Researcher: The target is a LicD family protein from Clostridium symbiosum.

Target sequence: MCEFNELGELHSLLLELLIDFDKLCKDLDINYYLSGGTLLGAVRHHGFIPWDDDADVMLLRKDYELLLKASMNMRINNRKIFSLNNKTFARDYARFVRTDYYKEEDFVIKEDCPYLGIDIFPVDFVPEKNWLFNIQCLILHYLKILLDISNTDYHTGSTKFKRFIRDCLRPILKFIGRYRLAYLTNVFCKLFNSHCEINVAAISGINGKRERWKFEDYRLQSKAEFEGYLFPIPLKYHIYLTNLYGDFMQLPPKCKRKTHGVKIQKVREDGGTNA

Starting binder: GDDDDDDEEEIKKAIEAVIKQLKFFLKLLEILLKQFNSPKKKKAIKLLIELVEAFLELFEKIKNSADPEEAEKFVEEYAEKFIDIAEGFDKDSN

The predicted pose of the binder on its target:
Amino acid sequence: MCEFNELGELHSLLLELLIDFDKLCKDLDINYYLSGGTLLGAVRHHGFIPWDDDADVMLLRKDYELLLKASMNMRINNRKIFSLNNKTFARDYARFVRTDYYKEEDFVIKEDCPYLGIDIFPVDFVPEKNWLFNIQCLILHYLKILLDISNTDYHTGSTKFKRFIRDCLRPILKFIGRYRLAYLTNVFCKLFNSHCEINVAAISGINGKRERWKFEDYRLQSKAEFEGYLFPIPLKYHIYLTNLYGDFMQLPPKCKRKTHGVKIQKVREDGGTNA
Amino acid sequence: GDDDDDDEEEIKKAIEAVIKQLKFFLKLLEILLKQFNSPKKKKAIKLLIELVEAFLELFEKIKNSADPEEAEKFVEEYAEKFIDIAEGFDKDSN
């Protein structure tokens, strides 16, 4: 059986989240865009990239904070925003989840977000000067390593040495607390918002320096079809996607078309007990 | 056995690599600190400097310890310092 058939259910569940998120943002008069691989999917595939197993959106810091504040009173069935602000997600980004499905992520502690969701990335103003932006990115890289260690179980890491270092640091980082670390990380994401006005980046994301582009390009809005629905995208998406992916309309080699191995499970009405 | 000897050498090399990274991290933070006049932003950067300095001091002491018992005493000694740093986070987050 093709693994893409197994992804069909996941894509439907994520699409429902995107549709509900879009409605939430419209009701709050909040602007956002599809981002990352989701935006690439919209442009290249008119929907999910076939092997993609997540969905991402981005919005300016101001709108992000408004969304998180409004979400504290949100009453949409089986929908929540997990975030640093309401102390449900110790990360420098947020997640719009559905509580009727669990998402299994390898080595993540149970107290982190257990539900299937879409990722919400704040877009911050960042330095125009390359050397200063590189310093911000490097500092955030170190902070995200510390934060990831505090949010994962023992024996996590890609190599024996990484696992050892992580296991040495983890007790101390858990003592400090993952929310304190997340708060500090978020401060460093926002550090230049009052000093810079030309360049922006979803700097809390995984692409680092490649996330930077001009605000004048970012602010121009358009729409694209995604799985038969219209979603907002940047008009200048080609600049953004070229920065992230290069020749983004060319499909990667088949050997690089891999899922993250996401597993989902429907939440049972009685909490899923075998007893 | 051979696994224990390899692990000890690998642990020492890993500690030395961490110390190098912490020193670089500290240098970046010191450069960044000079870019701001805002007391709130300077306080956040200084708090992270304190954290990095505490980790650096601890790993330097662990690297130079004579035995595991001495290394454990350093961890206990620095627990109070990390408590003070954590309290600084609470004040900054208000």
């Amino acid at each position: 059986m093709c693994e893409f058939n197994e992804l069909g259910e996941l894509h439907s569940l994520l699409l429902e989240l995107l549709i509900d998120f879009d409605k939430l943002c419209k009701d709050l008069d909040i602007n956002y865009y599809l981002s990352g691989g989701t935006l690439l999917g919209a442009v290249r595939h008119h929907g999910f990239i076939p092997w993609d197993d997540d969905a991402d959106v981005m919005l300016l810091r101001k709108d992000y904070e408004l969304l998180l504040k409004a979400s504290m009173n949100m009453r949409i069935n089986n929908r929540k925003i997990f975030s640093l602000n309401n102390k449900t997600f110790a990360r420098d980004y947020a997640r719009f989840v559905r509580t009727d499905y669990y998402k299994e992520e390898d080595f993540v502690i149970k107290e982190d977000c257990p539900y299937l969701g879409i990722d919400i990335f704040p877009v911050d103003f960042v330095p125009e000067k390359n050397w200063l932006f590189n310093i911000q990115c490097l500092i955030l890289h170190y902070l995200k390593i510390l934060l990831d260690i505090s949010n994962t179980d023992y024996h996590t890491g890609s190599t024996k040495f990484k696992r050892f270092i992580r296991d040495c640091l983890r007790p101390i980082l858990k003592f400090i607390g993952r929310y304190r670390l997340a708060y500090l990380t978020n401060v460093f994401c926002k550090l230049f918002n009052s000093h810079c006005e030309i360049n922006v980046a979803a700097i809390s994301g995984i692409n680092g320096k490649r996330e930077r582009w001009k605000f004048e390009d970012y602010r121009l809005q358009s729409k694209a079809e995604f799985e038969g629905y219209l979603f907002p995208i940047p008009l200048k998406y080609h600049i953004y996607l070229t920065n992230l992916y290069g020749d983004f309309m060319q499909l990667p080699p088949k050997c690089k078309r891999k899922t993250h191995g996401v597993k989902i499970q429907k939440v049972r009405e009685d909490g899923g007990t075998n007893a | 056995g051979d696994d224990d000897d390899d692990d000890e050498e690998e642990i020492k090399k890993a500690i030395e690599a961490v110390i190098k990274q912490l020193k670089f991290f500290l240098k970046l933070l010191e450069i960044l600190l000079k870019q701001f006049n805002s007391p709130k932003k300077k306080k956040a950067i200084k708090l992270l400097i304190e954290l990095v300095e505490a980790f650096l001091e601890l790993f330097e002491k662990i690297k130079n310890s004579a035995d595991p018992e001495e290394a454990e005493k350093f961890v206990e000694e620095y627990a109070e310092k990390f408590i003070d740093i954590a309290e600084g986070f609470d004040k900054d987050s208000n």

Modeller: All structures and binding outcomes here are computed predictions, without experimental support.

Researcher: Does the binder's I45R variant retain less affinity than the starting design?

Modeller: Yes, far less is predicted. Ile45, on binder helix 2, rests against target Phe188, whereas the variant has no reliable placement. A charged side chain probably suits this aromatic patch poorly. The starting design remains the incumbent, our best so far.

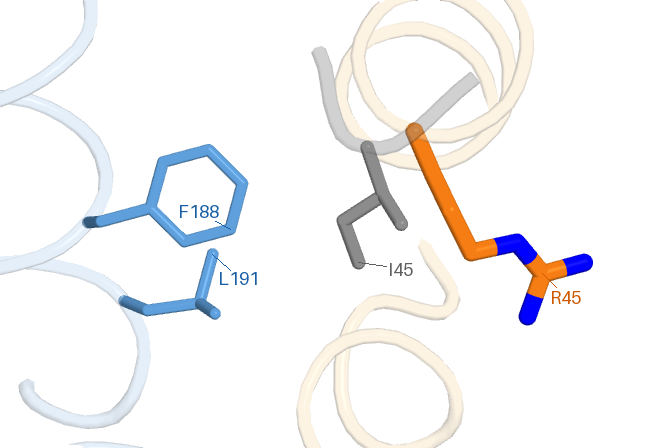
I45R is overlaid on the earlier pose near target Phe188 and Leu191, with the old side chain gray, the new one orange and target residues blue. Only one of the repeated predictions is pictured each time, with dashes for its possible hydrogen bonds; the text goes by what most predictions agree on, which may be fewer bonds.

Researcher: How does the variant with L28E and A79W bind compared with the incumbent?

Modeller: Much more weakly, by prediction, so both are dropped. Binder Leu28 on helix 1 nestles among target Ile135, Leu138 and Ile139, while Ala79 on binder helix 3 only grazes target Phe175. The new contacts are uncertain. Burying glutamate could be costly, as could accommodating tryptophan, and this step cannot separate them.

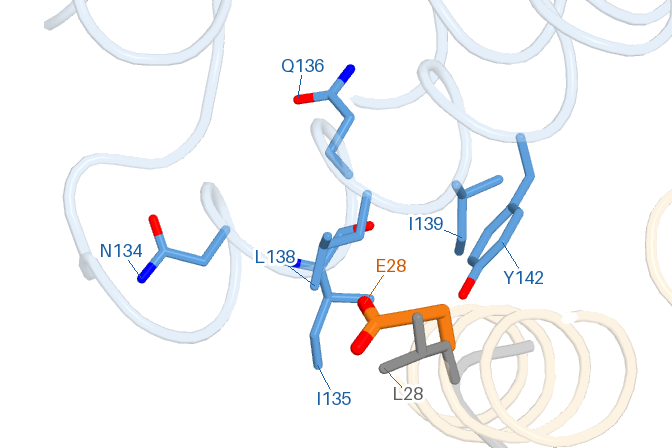
L28E is overlaid on the earlier pose near target Ile135, Leu138 and Ile139.

Researcher: Up, down or flat: binding after F25Y?

Modeller: Sharply down in the prediction, and the incumbent stays. Phe25 on binder helix 1 lies against target Ile139 and Tyr142; with tyrosine, no dependable arrangement emerges. Only a hydroxyl is added, suggesting that it lacks room or a hydrogen-bond partner.

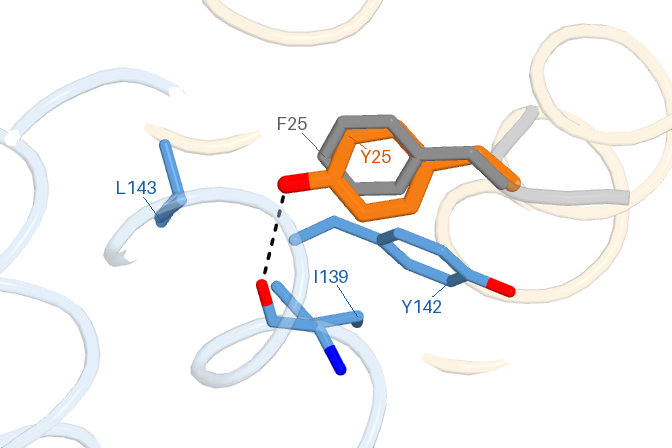
F25Y is shown with target Ile139, Tyr142 and Leu143.

Researcher: Does combining L32I and F89E leave less affinity?

Modeller: Yes, much less is expected, so neither is kept. Leu32 on binder helix 1 meets target Ile139, Phe188, Leu191 and Phe192. Phe89 on binder helix 3 meets target Ile176, Arg180 and Leu184. The variant cannot be placed with confidence. Isoleucine's different branching may spoil the fit, or glutamate may sacrifice nonpolar packing despite the nearby arginine.

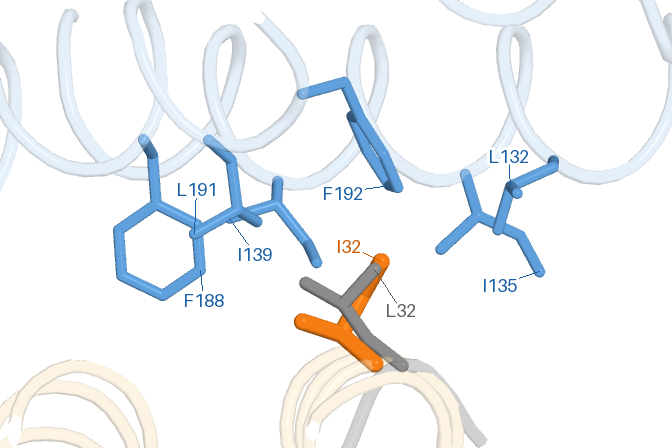
L32I is shown with target Ile139, Phe188, Leu191 and Phe192.

Researcher: Describe how the Q35M variant binds.

Modeller: It is predicted to bind more weakly than the incumbent and is set aside. Both side chains reach target Leu132 from binder helix 1. However, binder Ile31, Leu32 and Phe89 lose contact with target Ile135, Phe192 and Ile176, respectively. Methionine seems to disturb packing elsewhere without finding a new partner.

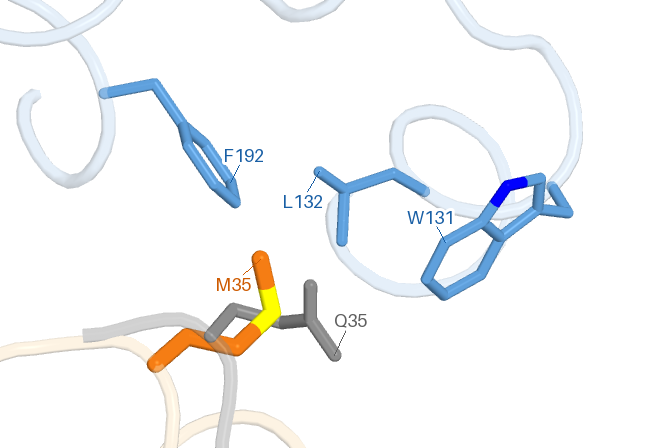
Q35M is shown with target Trp131, Leu132 and Phe192.

Researcher: Is binding up, down or flat after F24Y with F55L?

Modeller: Predicted binding is up, making this the incumbent. On binder helix 1, Tyr24 keeps phenylalanine's contacts with target Leu138 and Tyr142. On helix 2, Leu55 still touches target Leu169 and Ile172 but gives up Leu173. Binder Leu58 now reaches target Ile172, and binder Phe82 reaches target Ile176. The smaller leucine may let its neighbours settle closer, though neither substitution can take the credit alone.

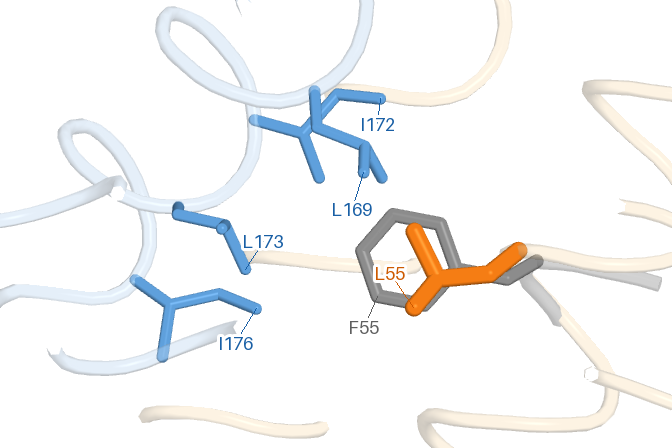
F55L is shown with target Leu169, Ile172, Leu173 and Ile176.

Researcher: Does the A79T variant retain less affinity than that incumbent?

Modeller: No, its computed affinity is about the same, so binder Ala79 stays. In this background, alanine and threonine both lean on target Phe175. Threonine's extra bulk and hydroxyl appear tolerated but find no additional partner.

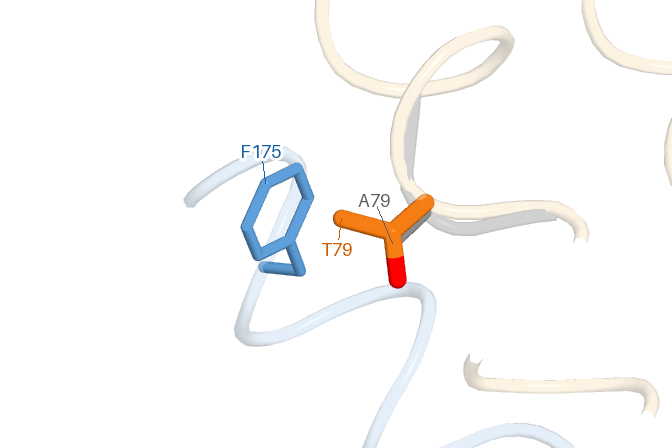
A79T is shown with target Phe175.

Researcher: How does the F36Y variant compare?

Modeller: It binds far more weakly in the model and is discarded. Phe36, in a binder loop, tucks against target Leu191, Phe192 and His195. The tyrosine variant has no trustworthy bound position. Its hydroxyl may crowd this site or be shielded from water without compensation.

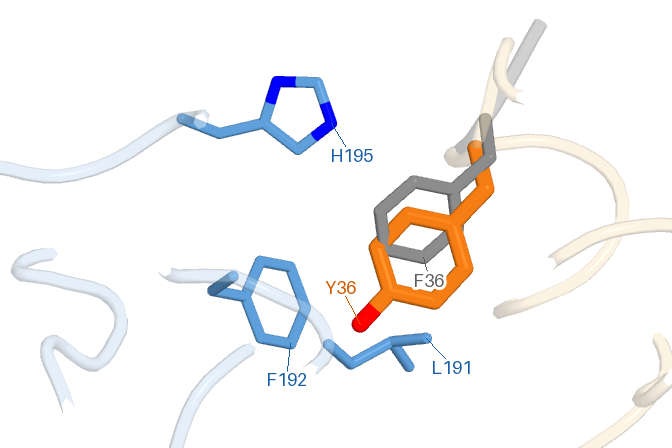
F36Y is overlaid on the earlier pose near target Leu191, Phe192 and His195.

Researcher: Up, down or flat after Q21L?

Modeller: Predicted binding is far down, so glutamine stays. Gln21 on binder helix 1 both touches target Tyr142 and hydrogen-bonds to it. The variant's contacts are unresolved, but leucine's side chain cannot make that bond, which plausibly explains the loss.

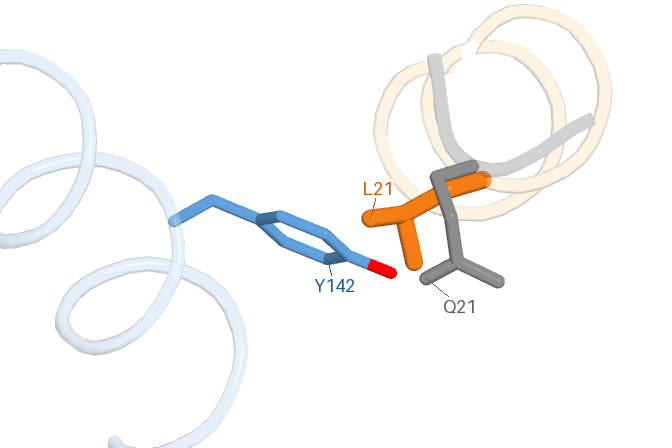
Q21L is overlaid on the earlier pose near target Tyr142.

Researcher: Does Q21L together with I83Y retain less affinity than the incumbent?

Modeller: Yes, far less by prediction, and both are dropped. Ile83 on binder helix 3 contacts target Phe175 beforehand; afterwards, no convincing complex emerges. Losing the hydrogen bond to target Tyr142 may be enough, since Q21L fares poorly alone. We learn only that I83Y does not rescue it.

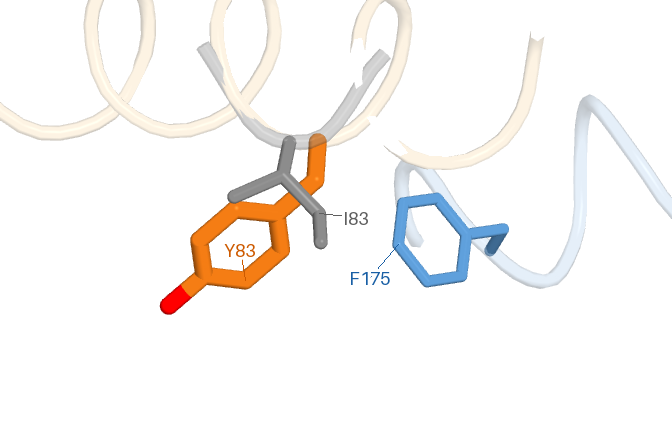
I83Y is shown with target Phe175.

Researcher: Describe binding with E10F.

Modeller: It is expected to bind much as the incumbent does, so Glu10 remains on binder helix 1. Either side chain rests on target Phe161. Binder Ala14 trades target Ile165 for Phe161, binder Ile11 loses target Phe161, and binder Asp92 gains a hydrogen bond to target Tyr183. These shifts may roughly cancel.

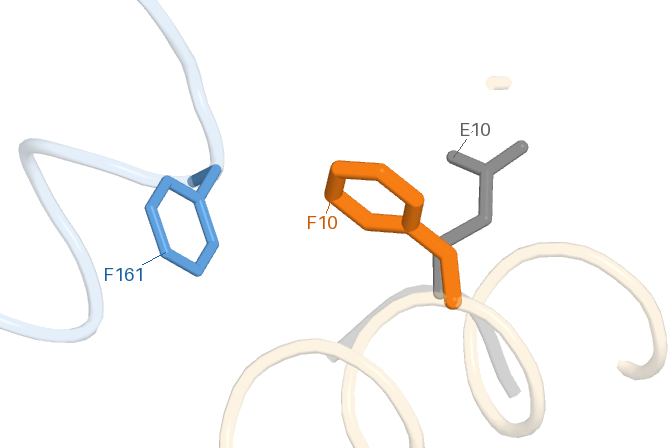
E10F is shown with target Phe161.

Researcher: Up, down or flat: binding after I11R?

Modeller: Up in the prediction, and this becomes the incumbent. Arg11 on binder helix 1 contacts target Phe161 and Phe164, just as isoleucine does, while binder Phe82 loses target Ile176. Those contacts do not explain the gain. Arginine can lie along aromatic rings with its charged tip near water, which might help here.

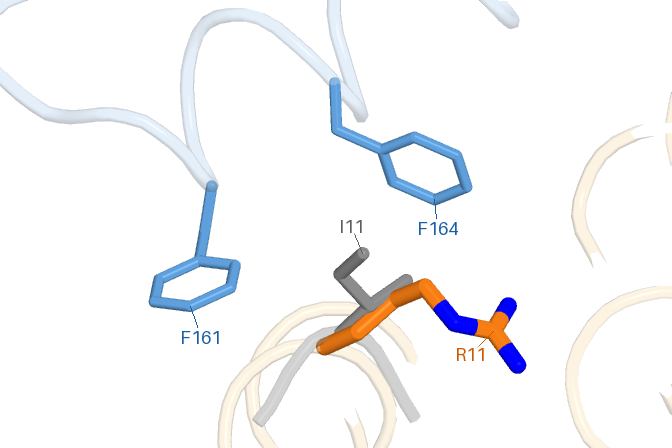
I11R is shown with target Phe161 and Phe164.

Researcher: Does pairing Q35Y with K41R leave less affinity?

Modeller: No, modelled affinity is about equal, and the incumbent stands. Binder Tyr35 keeps target Leu132 and exchanges Trp131 for Phe192, which binder Leu32 loses. On binder helix 2, Arg41 preserves lysine's packing against target Leu191 and its hydrogen bonds to that residue's backbone and to Ser194, but no longer engages His195. The new packing may offset the losses.

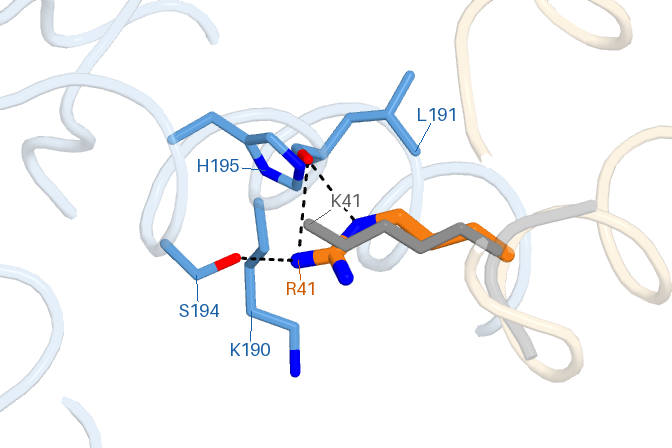
K41R is shown with target Lys190, Leu191, Ser194 and His195.

Researcher: How does the variant with R11Y and A79N bind?

Modeller: More weakly than the incumbent, by prediction, so neither is adopted. Binder Tyr11 keeps target Phe161 and Phe164, but Asn79 scarcely reaches target Phe175, where alanine packs. Binder Asp92 also loses its backbone hydrogen bond to target Tyr183. Removing arginine's charge, loosening helix 3, or both could be responsible.

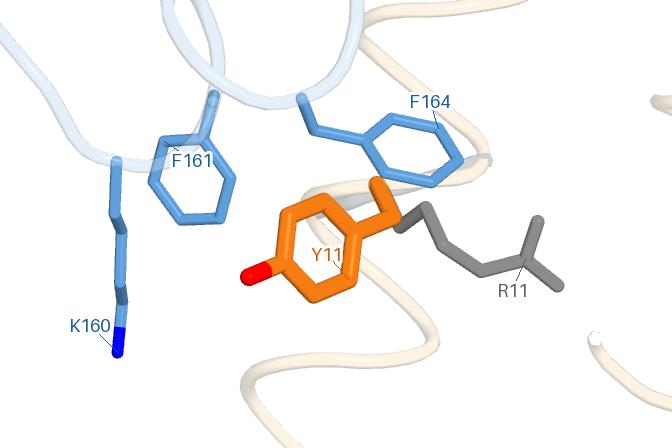
R11Y is shown with target Lys160, Phe161 and Phe164.

Researcher: Which design is best overall?

Modeller: The one carrying F24Y, F55L and I11R. Its interface is confidently modelled, and its predicted binding is far better than the starting design's.

Final binder: GDDDDDDEEERKKAIEAVIKQLKYFLKLLEILLKQFNSPKKKKAIKLLIELVEALLELFEKIKNSADPEEAEKFVEEYAEKFIDIAEGFDKDSN

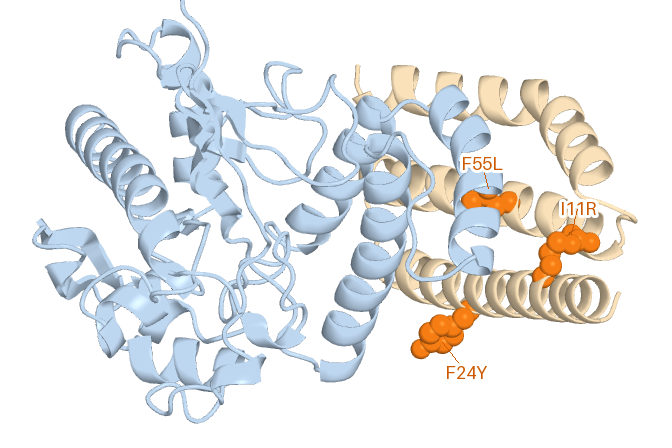
The final complex shows the target in pale blue and the binder in pale orange, with side chains changed from the start as orange spheres.

Researcher: What does this target want from a binder?

Modeller: The predictions favor closely fitted nonpolar side chains against its hydrophobic helices. Single substitutions support keeping binder Phe25, Phe36 and Ile45; the evidence for Leu28, Leu32 and Phe89 comes from paired changes. They also favor binder Gln21, which hydrogen-bonds to target Tyr142, along with Arg11 on the target's aromatic patch and Tyr24 together with Leu55.

The best model retains binder Lys41's hydrogen bonds and the untested salt bridges from binder Asp7 and Asp90 to target Lys160 and Arg180, respectively.

On the binder, the predictions argue against charge in the central hydrophobic face, hydroxyls on the rings at 25 and 36, and leucine at 21. Extra hydrophobicity alone is not favored either: phenylalanine at 10 brings no clear gain, and methionine at 35 lowers predicted binding.